A minibinder against the UPF0303 protein PNBC_03540

The starting design was an 86-residue, four-helix minibinder modelled against PNBC_03540, a UPF0303 protein from Paenibacillus, or possibly one domain of it.

Target: MTLTIRQRIEQMEKEELELQFNSFTNDTALQLGLAIVEEARLTGKRITVDITVSGQRLFLHAMEGTVAENEDWIRRKNNVVNHFGWSSWHKALEMQNEGTTLEERYGLPFIDYVGAGGGFPLVQKDKGRIGTVTVSGLPDQEDHDLLISALRRFLSPITK

Starting binder: MSARERFEELLRRFEREDPEMFARVRAAAREIGAAYHRIKREHGELTEEDVEEAQDLLESNGIYGSNGQIAMHLAFEFLRALRRAA

A model of the two together, with the target as the first chain:
């Protein structure tokens, strides 16, 4: 049965609560960034990946075949995540379901803010949101799902 | 330059540099906006299948990446205009 967009948003709220870190260092960002790139390689996808914490870019990689514009879309996705605290796809689906734009609803112009799949809040438990992990290069749902899949794998301890 | 003026310059540059793709983007945007308008009027809400169908429309017209993001933004501007006219 196909989910309504409201039901999909409820799933995304759960993703945002579940996929949080107990600790996050600069080395964590390197390892997470490499894990995301490996996820893309294993599925034959080509993306640009950005991890930014407290205004510092800790990881950036543009896989072969990607384009310079992907970094600008990452910036616009990050602005949405930093403004709302939600994944950029969550916000996109909320706008689609309301039938409006970020510019009309919030005064946030498209040139600087895009509700599109692939941006996700980096949350450290006990600190809150510390930054963003963002991909660009695939259709919205695919960008989002790749990132969620990589995060789930990364956060799942082998010894559980 | 205001954010709106920057966006309009982006569109003028797009049209100047690739007028055929620009026309396809605008046509797809109108089609998606109209489809979403009909779905919301008839059913009250969108489903995942409706969102997937919009993406399929873009891809069938060769619209990917940045062009797809522009198309979706324009689609929602058209949807908004349709809702105000109704």
């Amino acid at each position: 049965m196909t989910l309504t967009i409201r039901q999909r948003i409820e799933q995304m709220e759960k993703e945002e609560l579940e996929l949080q870190f107990n600790s996050f260092t600069n080395d964590t960002a390197l390892q997470l960034g490499l894990a995301i790139v490996e996820e893309a390689r294993l599925t034959g996808k080509r993306i640009t990946v950005d991890i930014t914490v407290s205004g510092q870019r800790l990881f950036l990689h543009a896989m072969e075949g990607t384009v310079a514009e992907n970094e600008d879309w990452i910036r616009r996705k990050n602005n949405v995540v930093n403004h709302f605290g939600w994944s950029s796809w969550h916000k996109a689906l909320e706008m689609q379901n309301e039938g409006t734009t970020l510019e009309e609803r919030y005064g946030l112009p498209f040139i600087d803010y895009v509700g599109a799949g692939g941006g996700f809040p980096l949350v450290q438990k006990d600190k809150g949101r510390i930054g963003t992990v963002t991909v660009s290069g695939l259709p919205d749902q695919e960008d989002h799902d790749l990132l969620i899949s990589a995060l789930r794998r990364f956060l799942s301890p082998i010894t559980k | 330059m205001s954010a709106r003026e920057r966006f309009e310059e982006l569109l003028r540059r797009f049209e100047r540099e690739d007028p055929e793709m620009f026309a396809r983007v605008r046509a797809a945007a109108r089609e998606i906006g109209a489809a979403y308008h009909r779905i919301k009027r008839e059913h009250g809400e969108l489903t995942e299948e409706d969102v997937e169908e919009a993406q399929d429309l873009l891809e069938s017209n060769g619209i990917y990446g940045s062009n797809g993001q522009i198309a979706m933004h324009l689609a929602f501007e058209f949807l908004r205009a349709l809702r105000r006219a109704a």

Helix 1 lay against the target loop carrying P109, F110 and I111. Binder L46 and E48, leading into helix 3, made backbone hydrogen bonds to target I5 and L3, while helix 4 reached across target W73, Q96, F110 and E104. All structures and binding changes here were computed, and none was measured.

Design 1. The replacements were R6W and L46E. Binder R6 had touched target I111 and paired with D112, while L46 had bonded to the I5 backbone and rested on Q96. Against the starting design, the pair likely lost heavily on binding. No reliable pose emerged. A bulky ring at 6 or a charge at 46 could have been responsible.

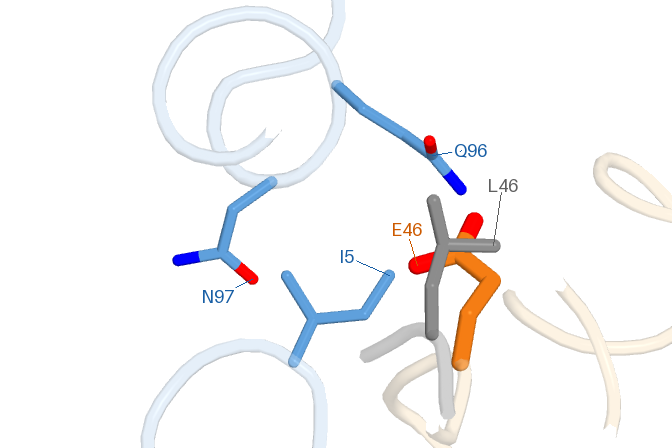
L46E near target I5, Q96 and N97, with the old side chain gray, the new one orange and target residues blue. The close-ups each come from a single predicted structure, whose polar contacts are dashed; some don't hold up in repeat predictions, and the text doesn't count them.

Design 2. F7H came with L46I. Binder F7 had lain against target F110, and L46 beside I5 and Q96. Relative to the running best, still the start, the predicted interaction was neither stronger nor weaker. H7 still met F110, and I46 kept the backbone bond while packing against I5. Ring for ring and aliphatic for aliphatic seemed tolerable swaps.

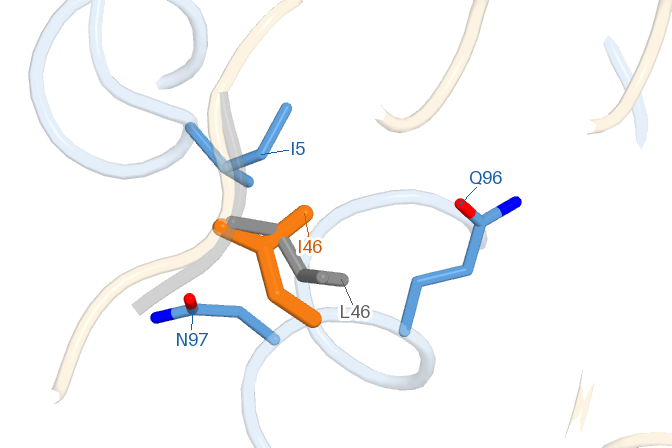
L46I with target I5, Q96 and N97.

Design 3. E59R accompanied F76Y. Binder E59 had grazed target P139, and F76 had rested on Q96. The modelled hold on the target became looser. R59 formed a salt bridge with target E142, and Y76 hydrogen-bonded to Q96 and reached T101, but binder Q69 lost its bond to target D140. The new polar contacts may not have repaid the cost of shedding water.

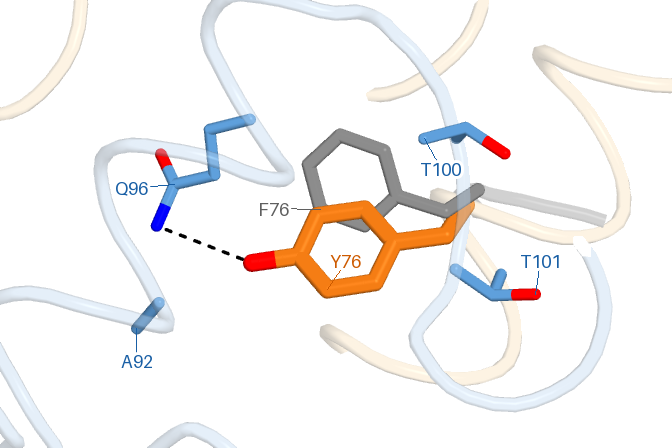
F76Y with target A92, Q96, T100 and T101.

Design 4. A3S and F7W altered helix 1, where A3 had touched target P109 and F7 had touched F110. The predicted effect on binding was negative. Both contacts survived and W7 also reached target I111, so the contacts offered no explanation.

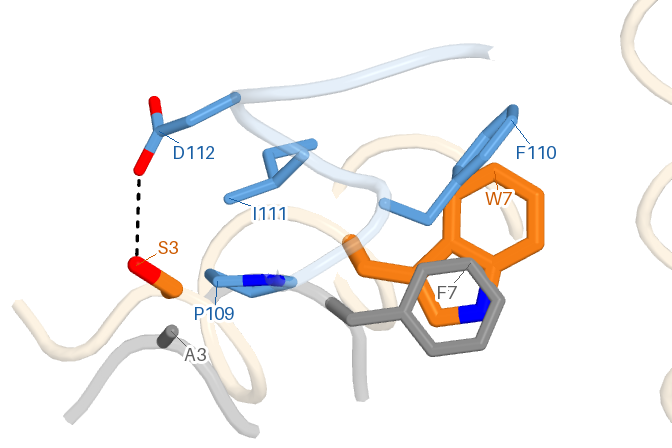
A3S and F7W with target P109, F110, I111 and D112.

Design 5. R6Q replaced the arginine that had lain against target I111 and paired with D112. In silico, affinity rose, and this became the running best. Q6 only brushed target P109 and I111, but binder L10 and Q69 now packed against F110. Shortening the side chain may have let the binder settle onto that ring, outweighing the lost salt bridge.

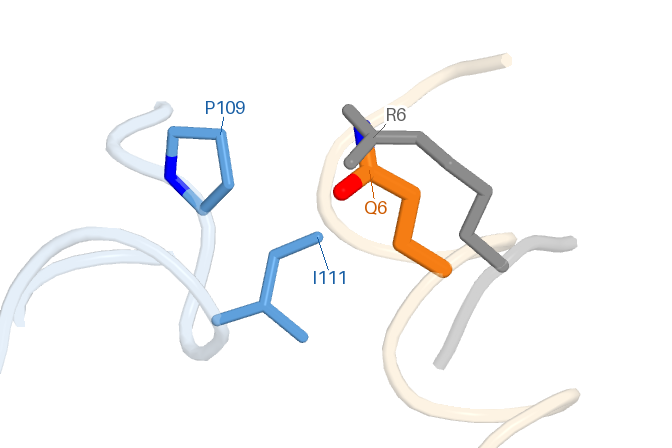
R6Q with target P109 and I111, the old binder laid onto the new pose.

Design 6. E49D shortened a helix 3 side chain that had touched target T2. Predicted binding afterwards was the same, and the replacement was not kept. D49 held both the charge and the contact, suggesting that length mattered little here.

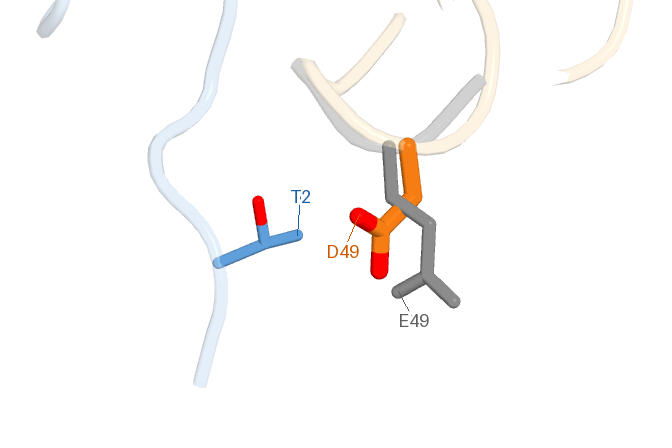
E49D with target T2.

Design 7. G65A came with R83M. Binder G65, in the loop before helix 4, had skimmed target W73, and R83 had hydrogen-bonded to the E98 backbone. Against the running best, the pair likely lost by a wide margin, and the model found no dependable pose. The loop may have needed glycine's small size or backbone freedom, though neither replacement was tried alone.

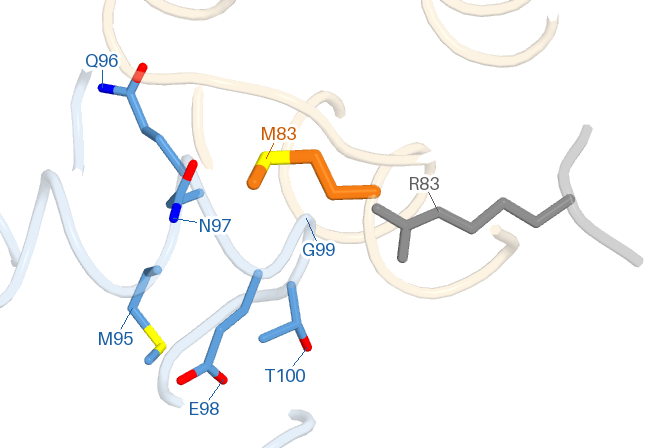
R83M with target M95 through T100, the variant laid onto the earlier design's pose.

Design 8. I70V and H73E altered helix 4. Both old residues had touched target F110, and H73 had also met T101 and E103. The computed interaction was about as strong as that of the running best. Both new residues still reached F110, with E73 keeping T101 but leaving E103. Continued cover of the ring may have been enough.

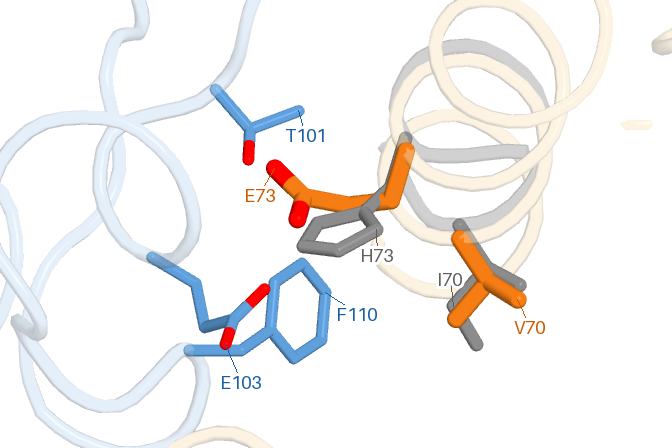
H73E and I70V with target T101, E103 and F110.

Design 9. E48G removed the side chain that had lain against target L3 and R8 and formed a salt bridge with R8. The predicted hold was far looser, with no trustworthy pose. Glycine offers little to pack against and favors helices poorly, so it may have unsettled the start of helix 3 and the backbone bond to target L3.

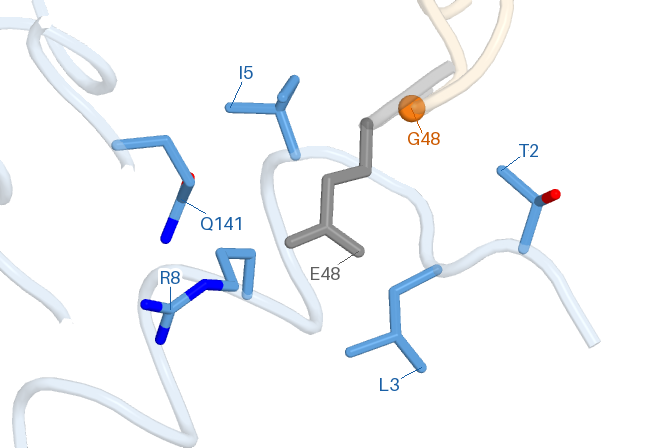
E48G with target T2, L3, I5, R8 and Q141, the variant laid onto the earlier design's pose.

Design 10. S66N was paired with R80Q. Binder S66 had by now been hydrogen-bonding to target E69, and R80 had formed a salt bridge with E104. The modelled effect on binding was positive, and both were carried forward. N66 bonded to target R76, and Q80 to the G99 backbone. Neutral amides, which both donate and accept hydrogen bonds, may have suited these sites, though the credit could not be divided.

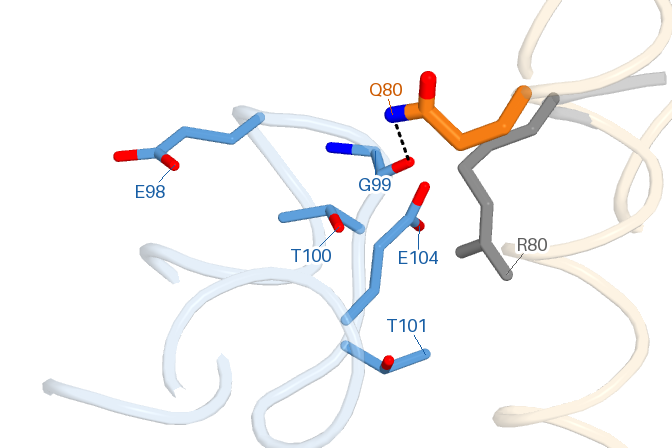
R80Q with target E98, G99, T100, T101 and E104.

Design 11. E48I came with F76M. Binder E48 had contacted target L3 and R8, and F76 had covered Q96, G99, T100 and T101. Affinity was predicted to rise, making this the running best. I48 gave up the salt bridge but kept the backbone bond to target L3, packing against R8 and L93. M76 kept the same partners, and binder M72 now reached Q96. Added nonpolar contact at 48, a more flexible fit at 76, or both could have helped.

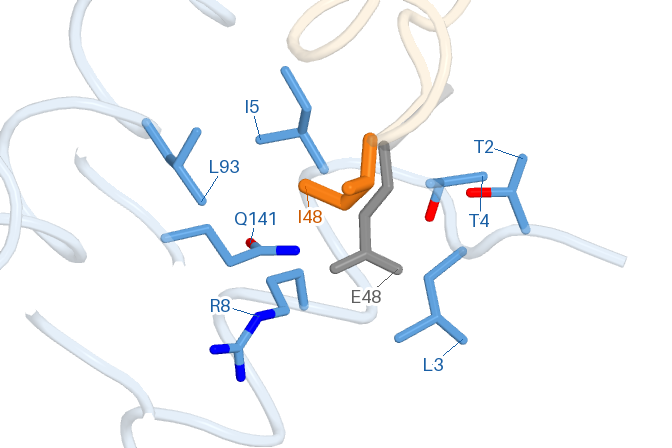
E48I with target T2, L3, T4, I5, R8, L93 and Q141.

Design 12. Y36F removed the hydroxyl from a helix 2 tyrosine that had both touched and hydrogen-bonded to target Q96. Computed binding was weaker. F36 kept the packing without the bond, and helix 1 lost contacts with target E103, G107 and F110. The hydroxyl probably helped position the binder.

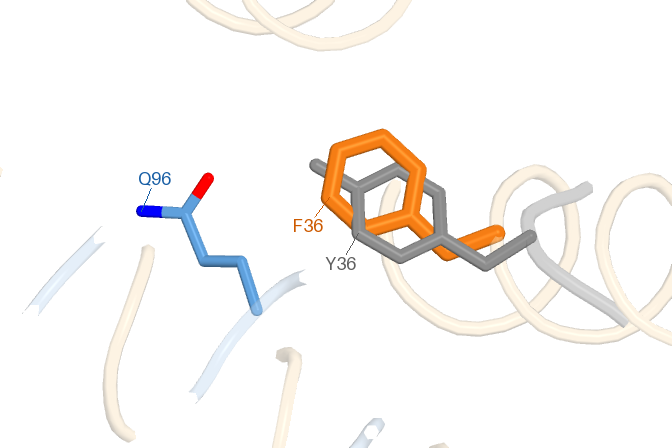
Y36F with target Q96.

Design 13. N66Y accompanied F78Y. Binder N66 had bonded to target R76, while F78 had made no lasting target contact. Against the running best, the pair likely tied on binding. Y66 lay against target W73 and R76, and Y78 still found no steady partner. Aromatic packing apparently made up for the hydrogen bond.

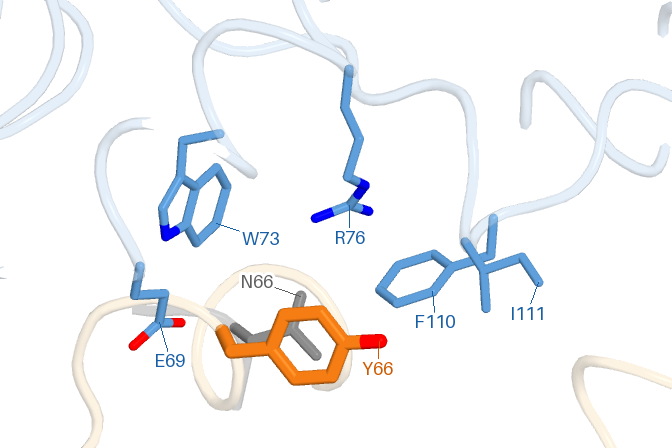
N66Y with target E69, W73, R76, F110 and I111.

Design 14. Y36Q was combined with L46W. Binder Y36 had held target Q96, and L46 had packed against I5 and bonded to its backbone. The predicted interaction was weaker than that of the running best. Both new residues hydrogen-bonded to Q96, but the backbone bond to I5 disappeared, as did the same helix 1 contacts lost with Y36F. Removing the tyrosine or crowding the loop could each have contributed.

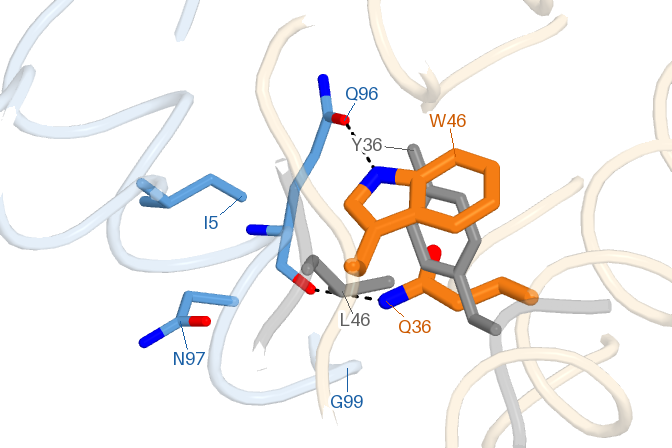
L46W and Y36Q with target I5, Q96, N97 and G99.

Design 15. R4N and R83V replaced arginines that had made hydrogen bonds involving backbone atoms, R4 with target E103 and R83 with E98. The modelled hold was neither tighter nor looser. N4 only grazed target E103 and E104, V83 had no steady partner, and binder H73 gained a bond to E103. Both arginines looked dispensable, which shifted suspicion in design 7 toward G65A.

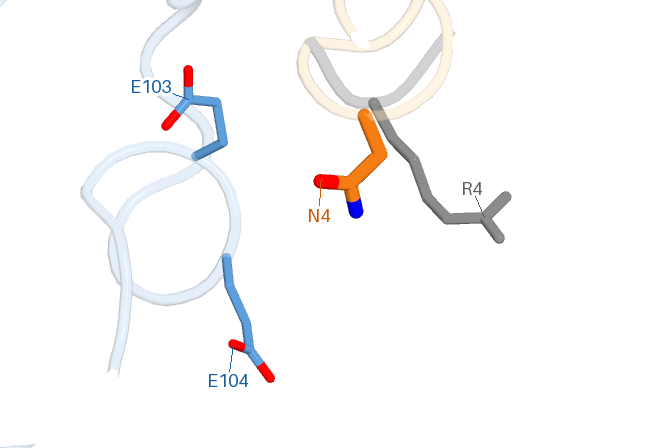
R4N with target E103 and E104.

The best overall was design 11, carrying R6Q, E48I, S66N, F76M and R80Q. It had a confidently modelled interface and was predicted to bind far better than the start.

Final binder: MSAREQFEELLRRFEREDPEMFARVRAAAREIGAAYHRIKREHGELTIEDVEEAQDLLESNGIYGNNGQIAMHLAMEFLQALRRAA

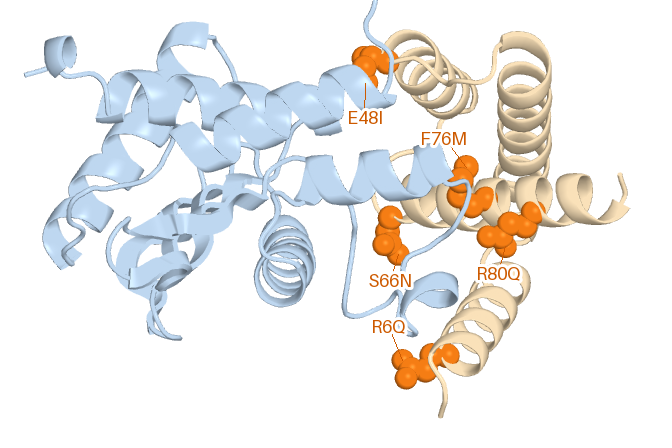
The whole final complex, with the target pale blue, the binder pale orange and side chains that differ from the start as orange spheres.

The predictions favored a binder that bonded to the backbone of target L3 and I5, with leucine or isoleucine at binder 46 and a substantial side chain such as isoleucine at 48. Binder V51 stayed against target I5, W89 and L93. Around target Q96, they favored Y36 with its hydroxyl and, within a paired change, methionine at 76. Target F110 was covered by binder F7, L10, Q69, I70 and H73, with some latitude at 7, 70 and 73. Neutral amides suited binder 6, 66 and 80, and tyrosine also served at 66. Salt bridges were given up at 6, 48 and 80 in designs predicted to improve.

The clearest things to avoid were glycine at 48 and loss of the hydroxyl at 36. Tryptophan at 6, 7 or 46, glutamate at 46, tyrosine at 76 and alanine at 65 also warranted caution, though each appeared only alongside a second replacement.